# Reshaping a nanobody interface against a DNA alkylation repair protein

The surface covered by this nanobody lay toward the N-terminal end of its target, where short helices and their adjoining loops presented hydrophobic side chains among charged ones. The target was a DNA alkylation repair protein from Bacillota, possibly a single domain of it.

Target sequence: MTKRFTGEYAIRPLLKEHPQEVMKVLIDWSKDPNVHVRRLACEGVRIRLPWSEKIYVALDEFEHYAEILTNLKDDPEKFVQKSVGNNLNDLYKDAPEKADFLISEWQKTPTTKAQEWIIKHGRRNQK

Starting nanobody (VHH, 113 residues): QVQLVESGGGLVQPGRSLRLSCAASGYTFIILPMAWYRQAPGKQRELVASIFLDGETDYADSVKGRFTISRDNGKNTVYLQMNSLKPEDTAVYYCNVHRSGYWGQGTQVTVSS

The two are predicted to dock like this:
Amino acid sequence: MTKRFTGEYAIRPLLKEHPQEVMKVLIDWSKDPNVHVRRLACEGVRIRLPWSEKIYVALDEFEHYAEILTNLKDDPEKFVQKSVGNNLNDLYKDAPEKADFLISEWQKTPTTKAQEWIIKHGRRNQK
Amino acid sequence: QVQLVESGGGLVQPGRSLRLSCAASGYTFIILPMAWYRQAPGKQRELVASIFLDGETDYADSVKGRFTISRDNGKNTVYLQMNSLKPEDTAVYYCNVHRSGYWGQGTQVTVSS
């Protein structure tokens, strides 16, 4: 199953061409029971994916993007948590106010250990 | 707007073959993981076949060896070749972007003597 959803680079041209439709697919995938499907949902939409050009669909479609990350804020798998944290790290570089906004929305409910790790990881380059 | 449109259904005798097509209008959406589902009267919708980004496929046990999922990215179309059809294969067949809310409207397959 793992190799079947390692298409984070392949999804990015589709995100650029059809941002709203593809973001809705990623929202559905962010709720999938399969860990690799959930990781693809957030890794594919990253502003700063290694070895790839930057894409800004996350900012252009921020409401959809925020929903993806919010669906994953309590994910039990570190493989997913790392991708969510890296997405927050991307946001801090390009739109720090949006990163802070999203975290403040999450913290309206009791913070989980997954969220604590994700937020710390996302802020790892902040002083 | 993306639409998935199934075609190729019909009434056939047991033992015969049908080929279903699923075309995505307006976009090359078919390069995503795709699936065929079916729903017989009074039954839950069930997964029949999947094709993934890497070209690998999966099948329900009830159709293995008889059905083949494939795609033609140049035509933006996914196919389901259904051989050795049985009355139990009677259902509405749906195309789906795998694990998503994107569904076609379905095409009826009826296998009866």

All structures and binding outcomes here came from computation, and none was measured. Residues are numbered sequentially along each chain, without an antibody numbering scheme. Every change was made in the nanobody, and each mutant was compared with the parent sequence, meaning the best design up to that point.

## L53->Y

L53, in CDR2, only grazed R4 and G7 of the target. Replacing it with tyrosine was predicted to be neutral. The new ring rested on target A10, but this contact apparently brought no net gain, and leucine was retained.

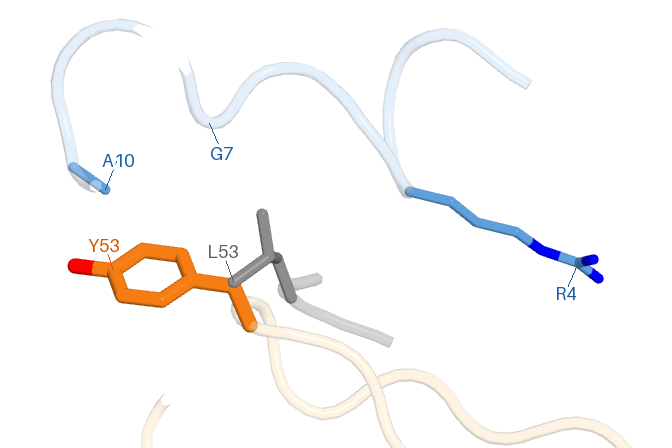
L53->Y near target R4, G7 and A10, with the old side chain in gray, the new one in orange and target residues in blue. Only one of the repeated predictions is pictured each time, with dashes for its possible hydrogen bonds; the text counts only contacts that most of the models share.

## I31->Y

In CDR1, I31 packed against L14 on a target helix. Tyrosine here was expected to enhance affinity, and the mutant became the parent sequence. Y31 met the same leucine, so no new partner explained the gain, although a broad ring may have covered that hydrophobic side chain more effectively.

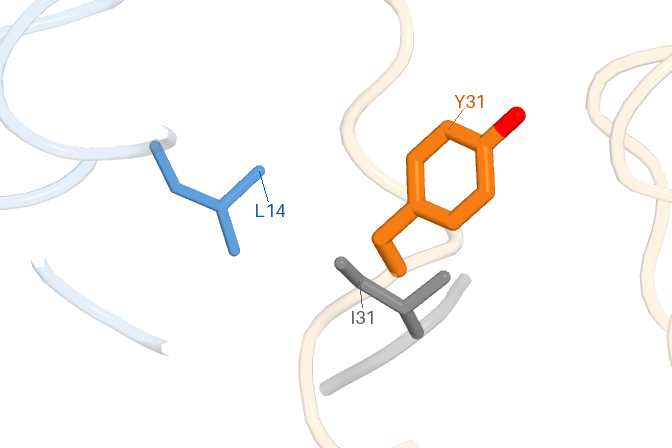
I31->Y beside target L14.

## E56->S/D58->N

The CDR2 residues E56 and D58 had formed salt bridges with target R4 in the starting design, but neither held a steady contact in the parent sequence. Removing both charges was predicted to be deleterious, and the mutant could not be placed confidently on the target. The acids may have offered a general attraction to the basic stretch at target K3 and R4, though their separate roles were unresolved.

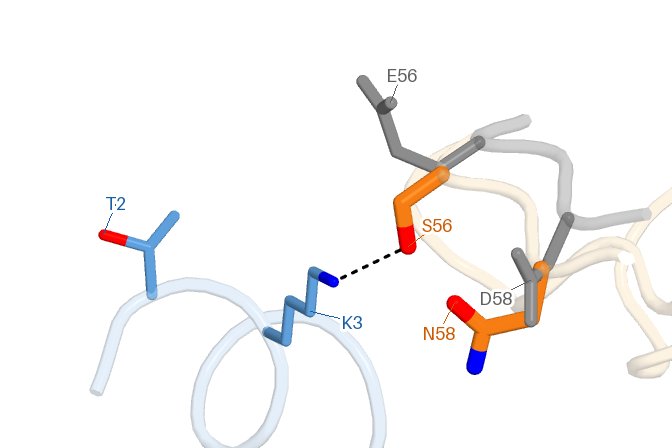
E56->S/D58->N near target T2 and K3.

## R99->G

R99 of CDR3 lay against target F5, D32 and V37 and formed a salt bridge with D32. Its replacement by glycine was expected to reduce affinity sharply, and no reliable binding geometry emerged. Arginine probably served two purposes, with its aliphatic stem covering hydrophobic residues while its charged tip paired with the acid. Glycine could supply neither.

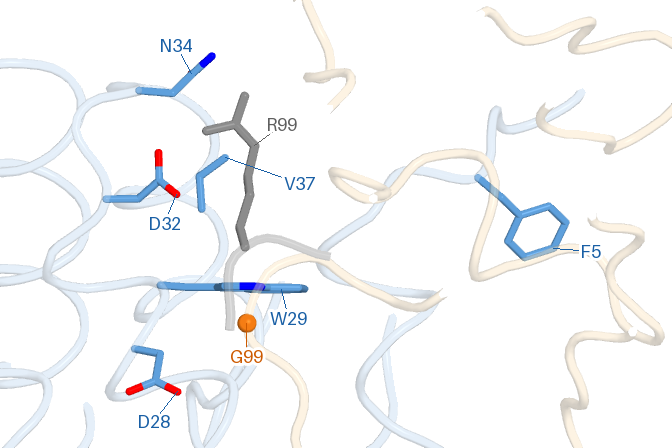
R99->G among target F5, D28, W29, D32, N34 and V37.

## H98->S

The neighboring H98 packed against target F5 and made a backbone hydrogen bond to W29. Serine was predicted to be strongly deleterious, leaving the arrangement of the complex uncertain. Since serine has the same backbone groups, the loss more likely reflected the missing ring, which may have both covered F5 and steadied the loop.

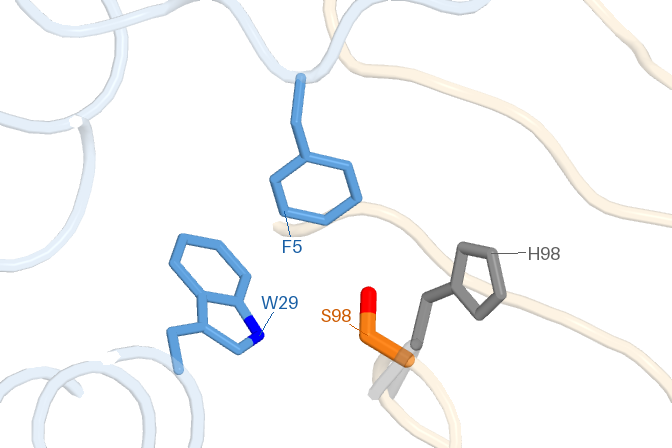
H98->S near target F5 and W29, with the mutant superimposed on the parent's pose.

## E56->Q/G101->D

E56 had no persistent target partner, whereas G101 in CDR3 made a backbone hydrogen bond to target D28. Together, glutamine and aspartate at these positions were expected to reduce affinity. The mutant had no dependable docking geometry. Repulsion between the new aspartate and D28 was a plausible cause, but the loss of charge at position 56 could also have contributed.

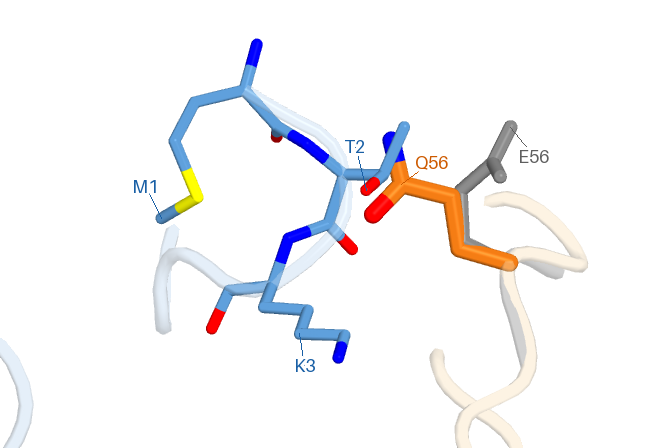
E56->Q near target M1, T2 and K3, with the mutant superimposed on the parent's pose.

## Y27->H/P33->L

In CDR1, Y27 packed against target H18 and E21 and hydrogen-bonded to E21, while P33 sat against F5 and W29. The double change was predicted to be highly deleterious, and its placement on the target was unreliable. Histidine may have fallen short of the tyrosine's partners, or leucine may have disturbed a loop shaped by proline. Neither change was tested alone.

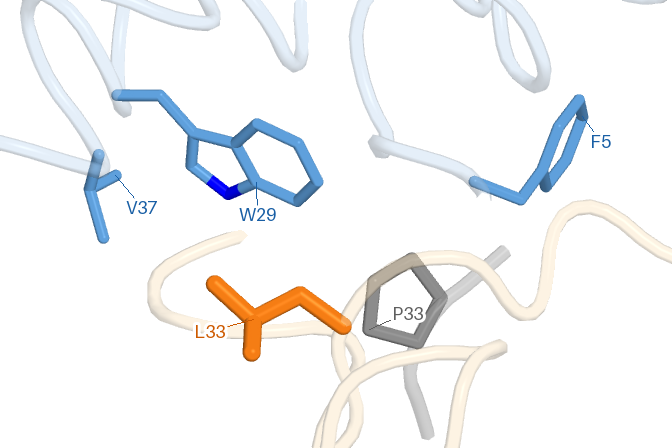
P33->L beside target F5, W29 and V37.

## V97->T

V97 of CDR3 packed against V25 on a target helix. Threonine was expected to reduce affinity greatly, and it yielded no convincing model of the complex. The two amino acids have nearly the same shape, but threonine carries a hydroxyl in place of one methyl group, which suggested that this site needed nonpolar packing.

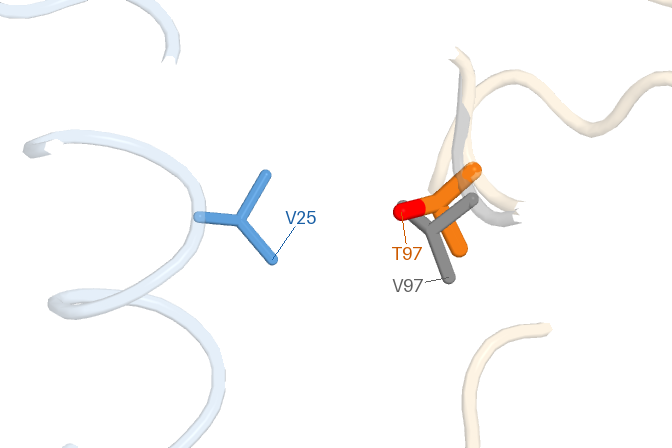
V97->T beside target V25, with the mutant superimposed on the parent's pose.

## F52->W

F52, in CDR2, rested on target F5. Enlarging it to tryptophan was predicted to be strongly beneficial, and this mutant, still carrying Y31, became the parent sequence. W52 packed against both F5 and W29 and hydrogen-bonded to the backbone of target T6. The indole probably suited the site because it combined a larger aromatic face with an NH donor that phenylalanine lacks.

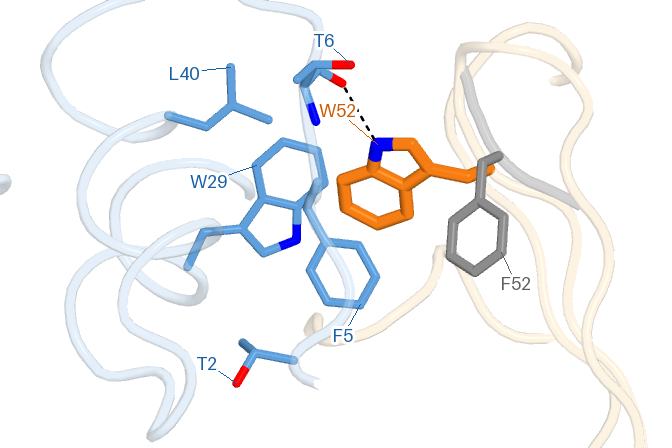
F52->W among target T2, F5, T6, W29 and L40.

## V97->A

V97 still packed against target V25 in the new parent sequence. Trimming it to alanine was expected to reduce affinity severely, and no trustworthy pose was obtained. Threonine had kept the size while adding polarity, and alanine stayed nonpolar while losing bulk. Taken together, the two mutants implied that both the volume and the hydrophobicity of valine mattered.

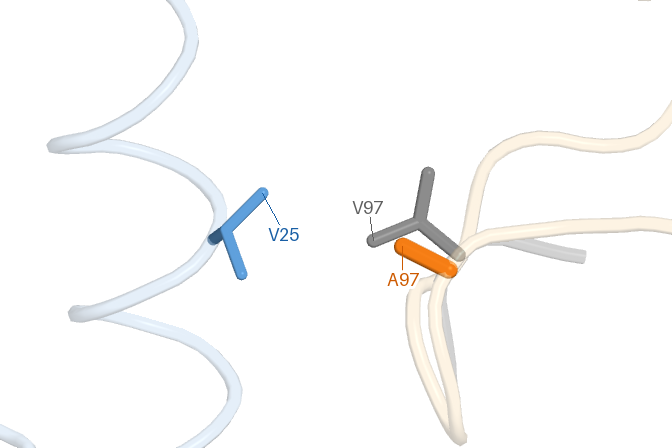
V97->A beside target V25, with the mutant superimposed on the parent's pose.

## W52->R/D58->W

W52 contacted target F5, W29 and the T6 backbone, and in this parent sequence D58 formed a salt bridge with target K3. Introducing arginine and tryptophan, respectively, was predicted to be very deleterious. Neither new residue engaged the target steadily, and nanobody R99 lost its packing on F5, although L53 gained contact with target I11. Losing the aromatic packing, the salt bridge or both could have accounted for the result.

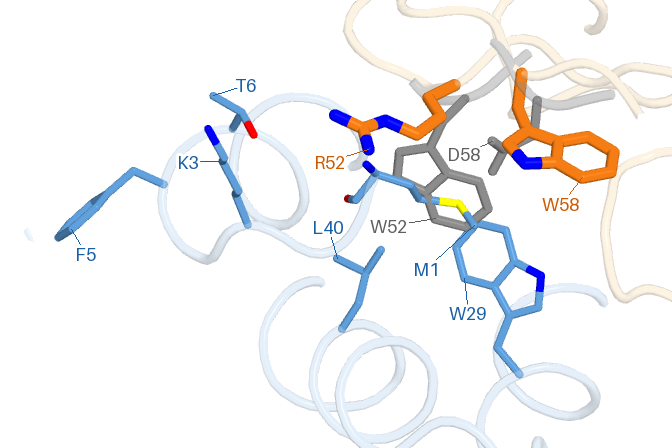
W52->R/D58->W near target M1, K3, F5, T6, W29 and L40.

## W52->L

Here W52 alone was changed, exchanging the ring that spanned target F5, T6 and W29 for leucine. The mutant was expected to reduce affinity substantially. L52 found no lasting contact, and the salt bridge between nanobody D58 and target K3 also disappeared. Hydrophobicity alone seemed insufficient, as both phenylalanine and tryptophan had reached F5 while the smaller leucine did not.

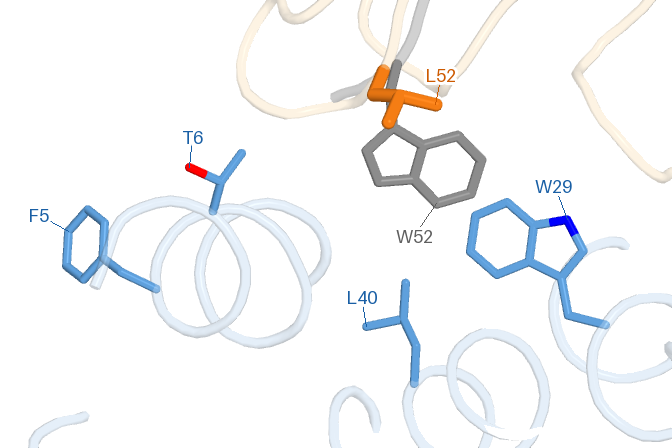
W52->L near target F5, T6, W29 and L40.

## G101->A

G101 bonded to target D28 through its backbone. Adding a single methyl group was predicted to be strongly deleterious. A101 kept that bond, and nanobody L53 gained packing on target A10 and I11, but W52 lost its contacts with F5 and T6, and D58 lost its salt bridge with K3. These distant differences suggested a shift across the interface, though the local contacts did not explain why alanine would cause one.

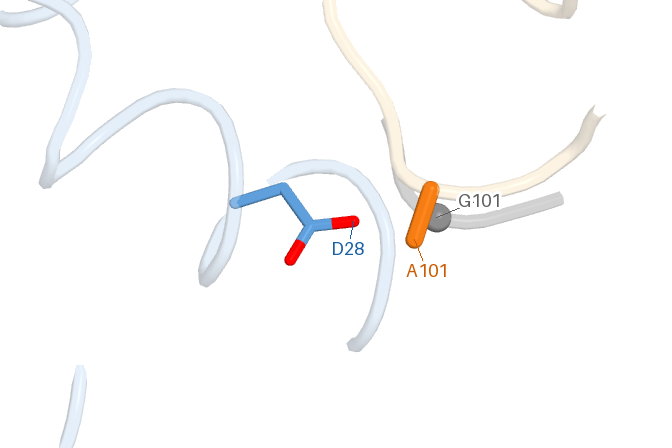
G101->A beside target D28.

## Y102->M

Y102, at the end of CDR3, packed against target V25 and hydrogen-bonded to the E21 backbone. Methionine was expected to reduce affinity by a wide margin. M102 packed against E21 but preserved neither original interaction. Nanobody V2 gained a backbone hydrogen bond to E21 and D54 met target K3, while F29 left E21 and W52 lost its contacts with T6 and W29. The rigid, hydroxyl-bearing ring may have helped to set the angle of the whole nanobody.

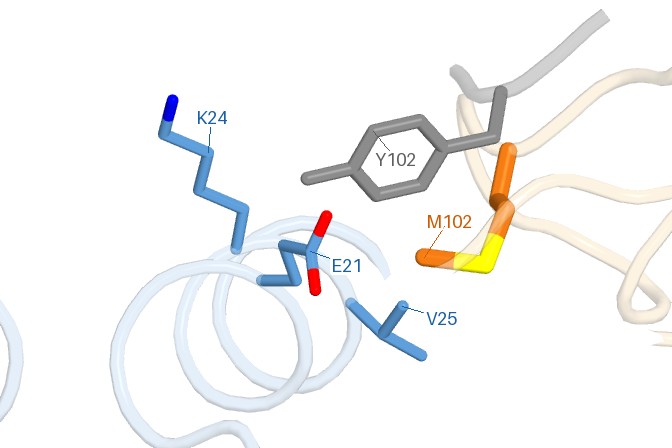
Y102->M near target E21, K24 and V25.

## D58->Y

D58 formed a salt bridge with K3 in the target's N-terminal loop. Changing it to tyrosine was predicted to be highly deleterious. Y58 made no stable contact with the target. This single change supported a preference for an acid near that basic loop, consistent with the earlier asparagine and tryptophan mutants, although each of those had carried a second change.

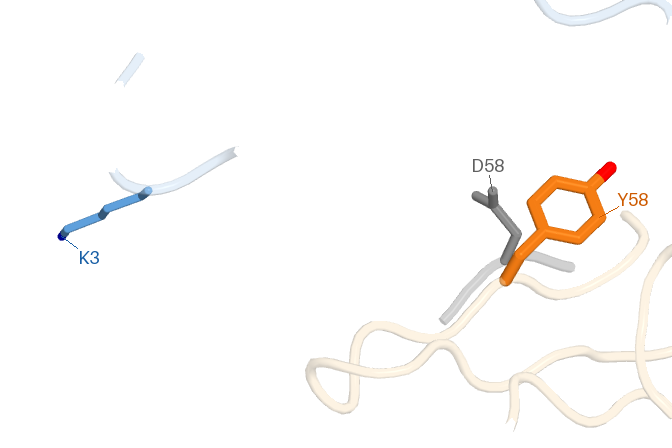
D58->Y near target K3.

## S100->G/G101->R

S100 packed against target V25, next to the backbone bond from G101 to D28. The glycine and arginine pair was expected to reduce affinity markedly. R101 formed a salt bridge with D28 and packed against target E21 and K24, but G100 only brushed V25 and the nanobody adopted a different pose. The new charge pair apparently did not compensate for the altered fit, and either change could have been responsible.

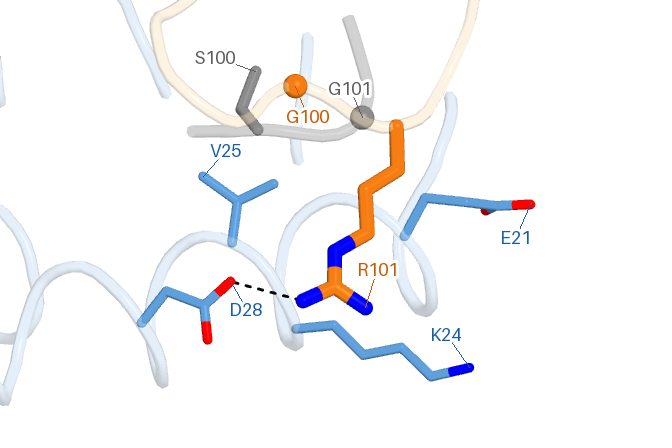
S100->G/G101->R near target E21, K24, V25 and D28, with the parent superimposed on the mutant's pose.

## L32->M/G101->S

L32 in CDR1 packed against target L14, and G101 made its backbone hydrogen bond to D28. Methionine and serine at these positions were predicted to be beneficial, and both were carried forward. M32 reached target I11, L14, V22 and V25, probably because its flexible chain could extend into this hydrophobic patch. S101 kept the backbone bond and added a side-chain hydrogen bond to D28, which alanine could not offer. Nanobody L53 also gained packing on I11. The benefit could not be assigned to either change separately.

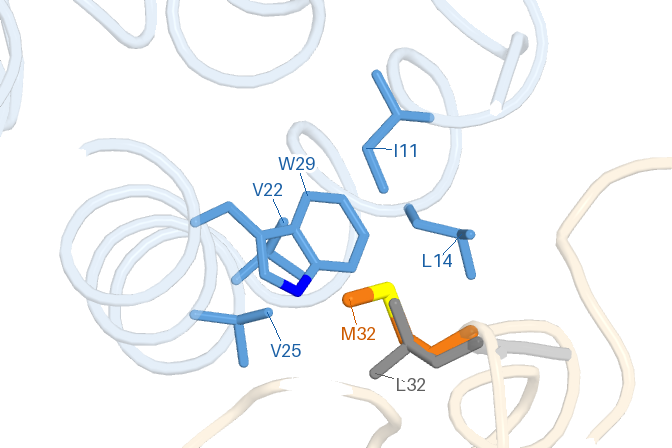
L32->M among target I11, L14, V22, V25 and W29.

## The resulting design

The best design combined I31->Y/L32->M/F52->W/G101->S. Its interface was modelled with confidence, and its predicted affinity was much higher than that of the starting nanobody.

Final nanobody: QVQLVESGGGLVQPGRSLRLSCAASGYTFIYMPMAWYRQAPGKQRELVASIWLDGETDYADSVKGRFTISRDNGKNTVYLQMNSLKPEDTAVYYCNVHRSSYWGQGTQVTVSS

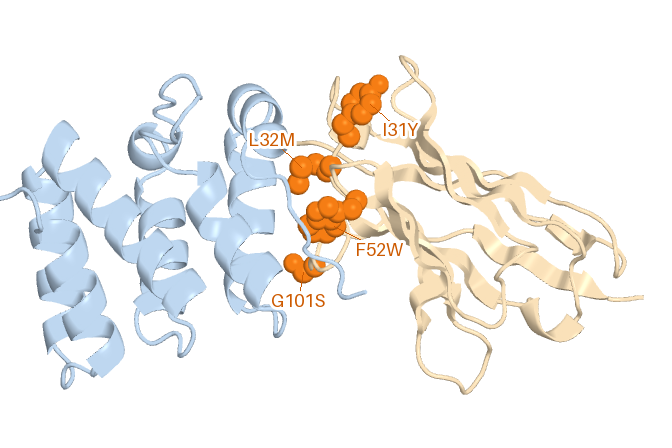
The final complex, with the target in pale blue, the nanobody in pale orange and the side chains that differ from the start as orange spheres.

## What the predictions favored on this surface

The predictions favored a binder that covered the target's aromatic pair, F5 and W29. Tryptophan at nanobody position 52 gave the largest step, and in the final model it also reached target L40 and bonded to the T6 backbone. P33, H98 and R99 surrounded the same site, with arginine adding a salt bridge to target D32.

On the helical patch of target I11, L14, V22 and V25, the models favored valine at nanobody position 97 and, in combination with S101, methionine at 32. Tyrosine was preferred at 31, although it had no distinct contact in the final model, and at 102, near target E21. Aspartate was favored at 58, though its salt bridge with target K3 was not present in every model.

The changes to avoid, by these predictions, were nonaromatic residues at 52, a smaller or more polar residue at 97, shortened side chains at 98 and 99, and loss of the tyrosine at 102 or the acid at 58. Opposite target D28, the better designs held glycine or serine at 101, whereas mutants containing alanine, aspartate or arginine there were all expected to bind more weakly.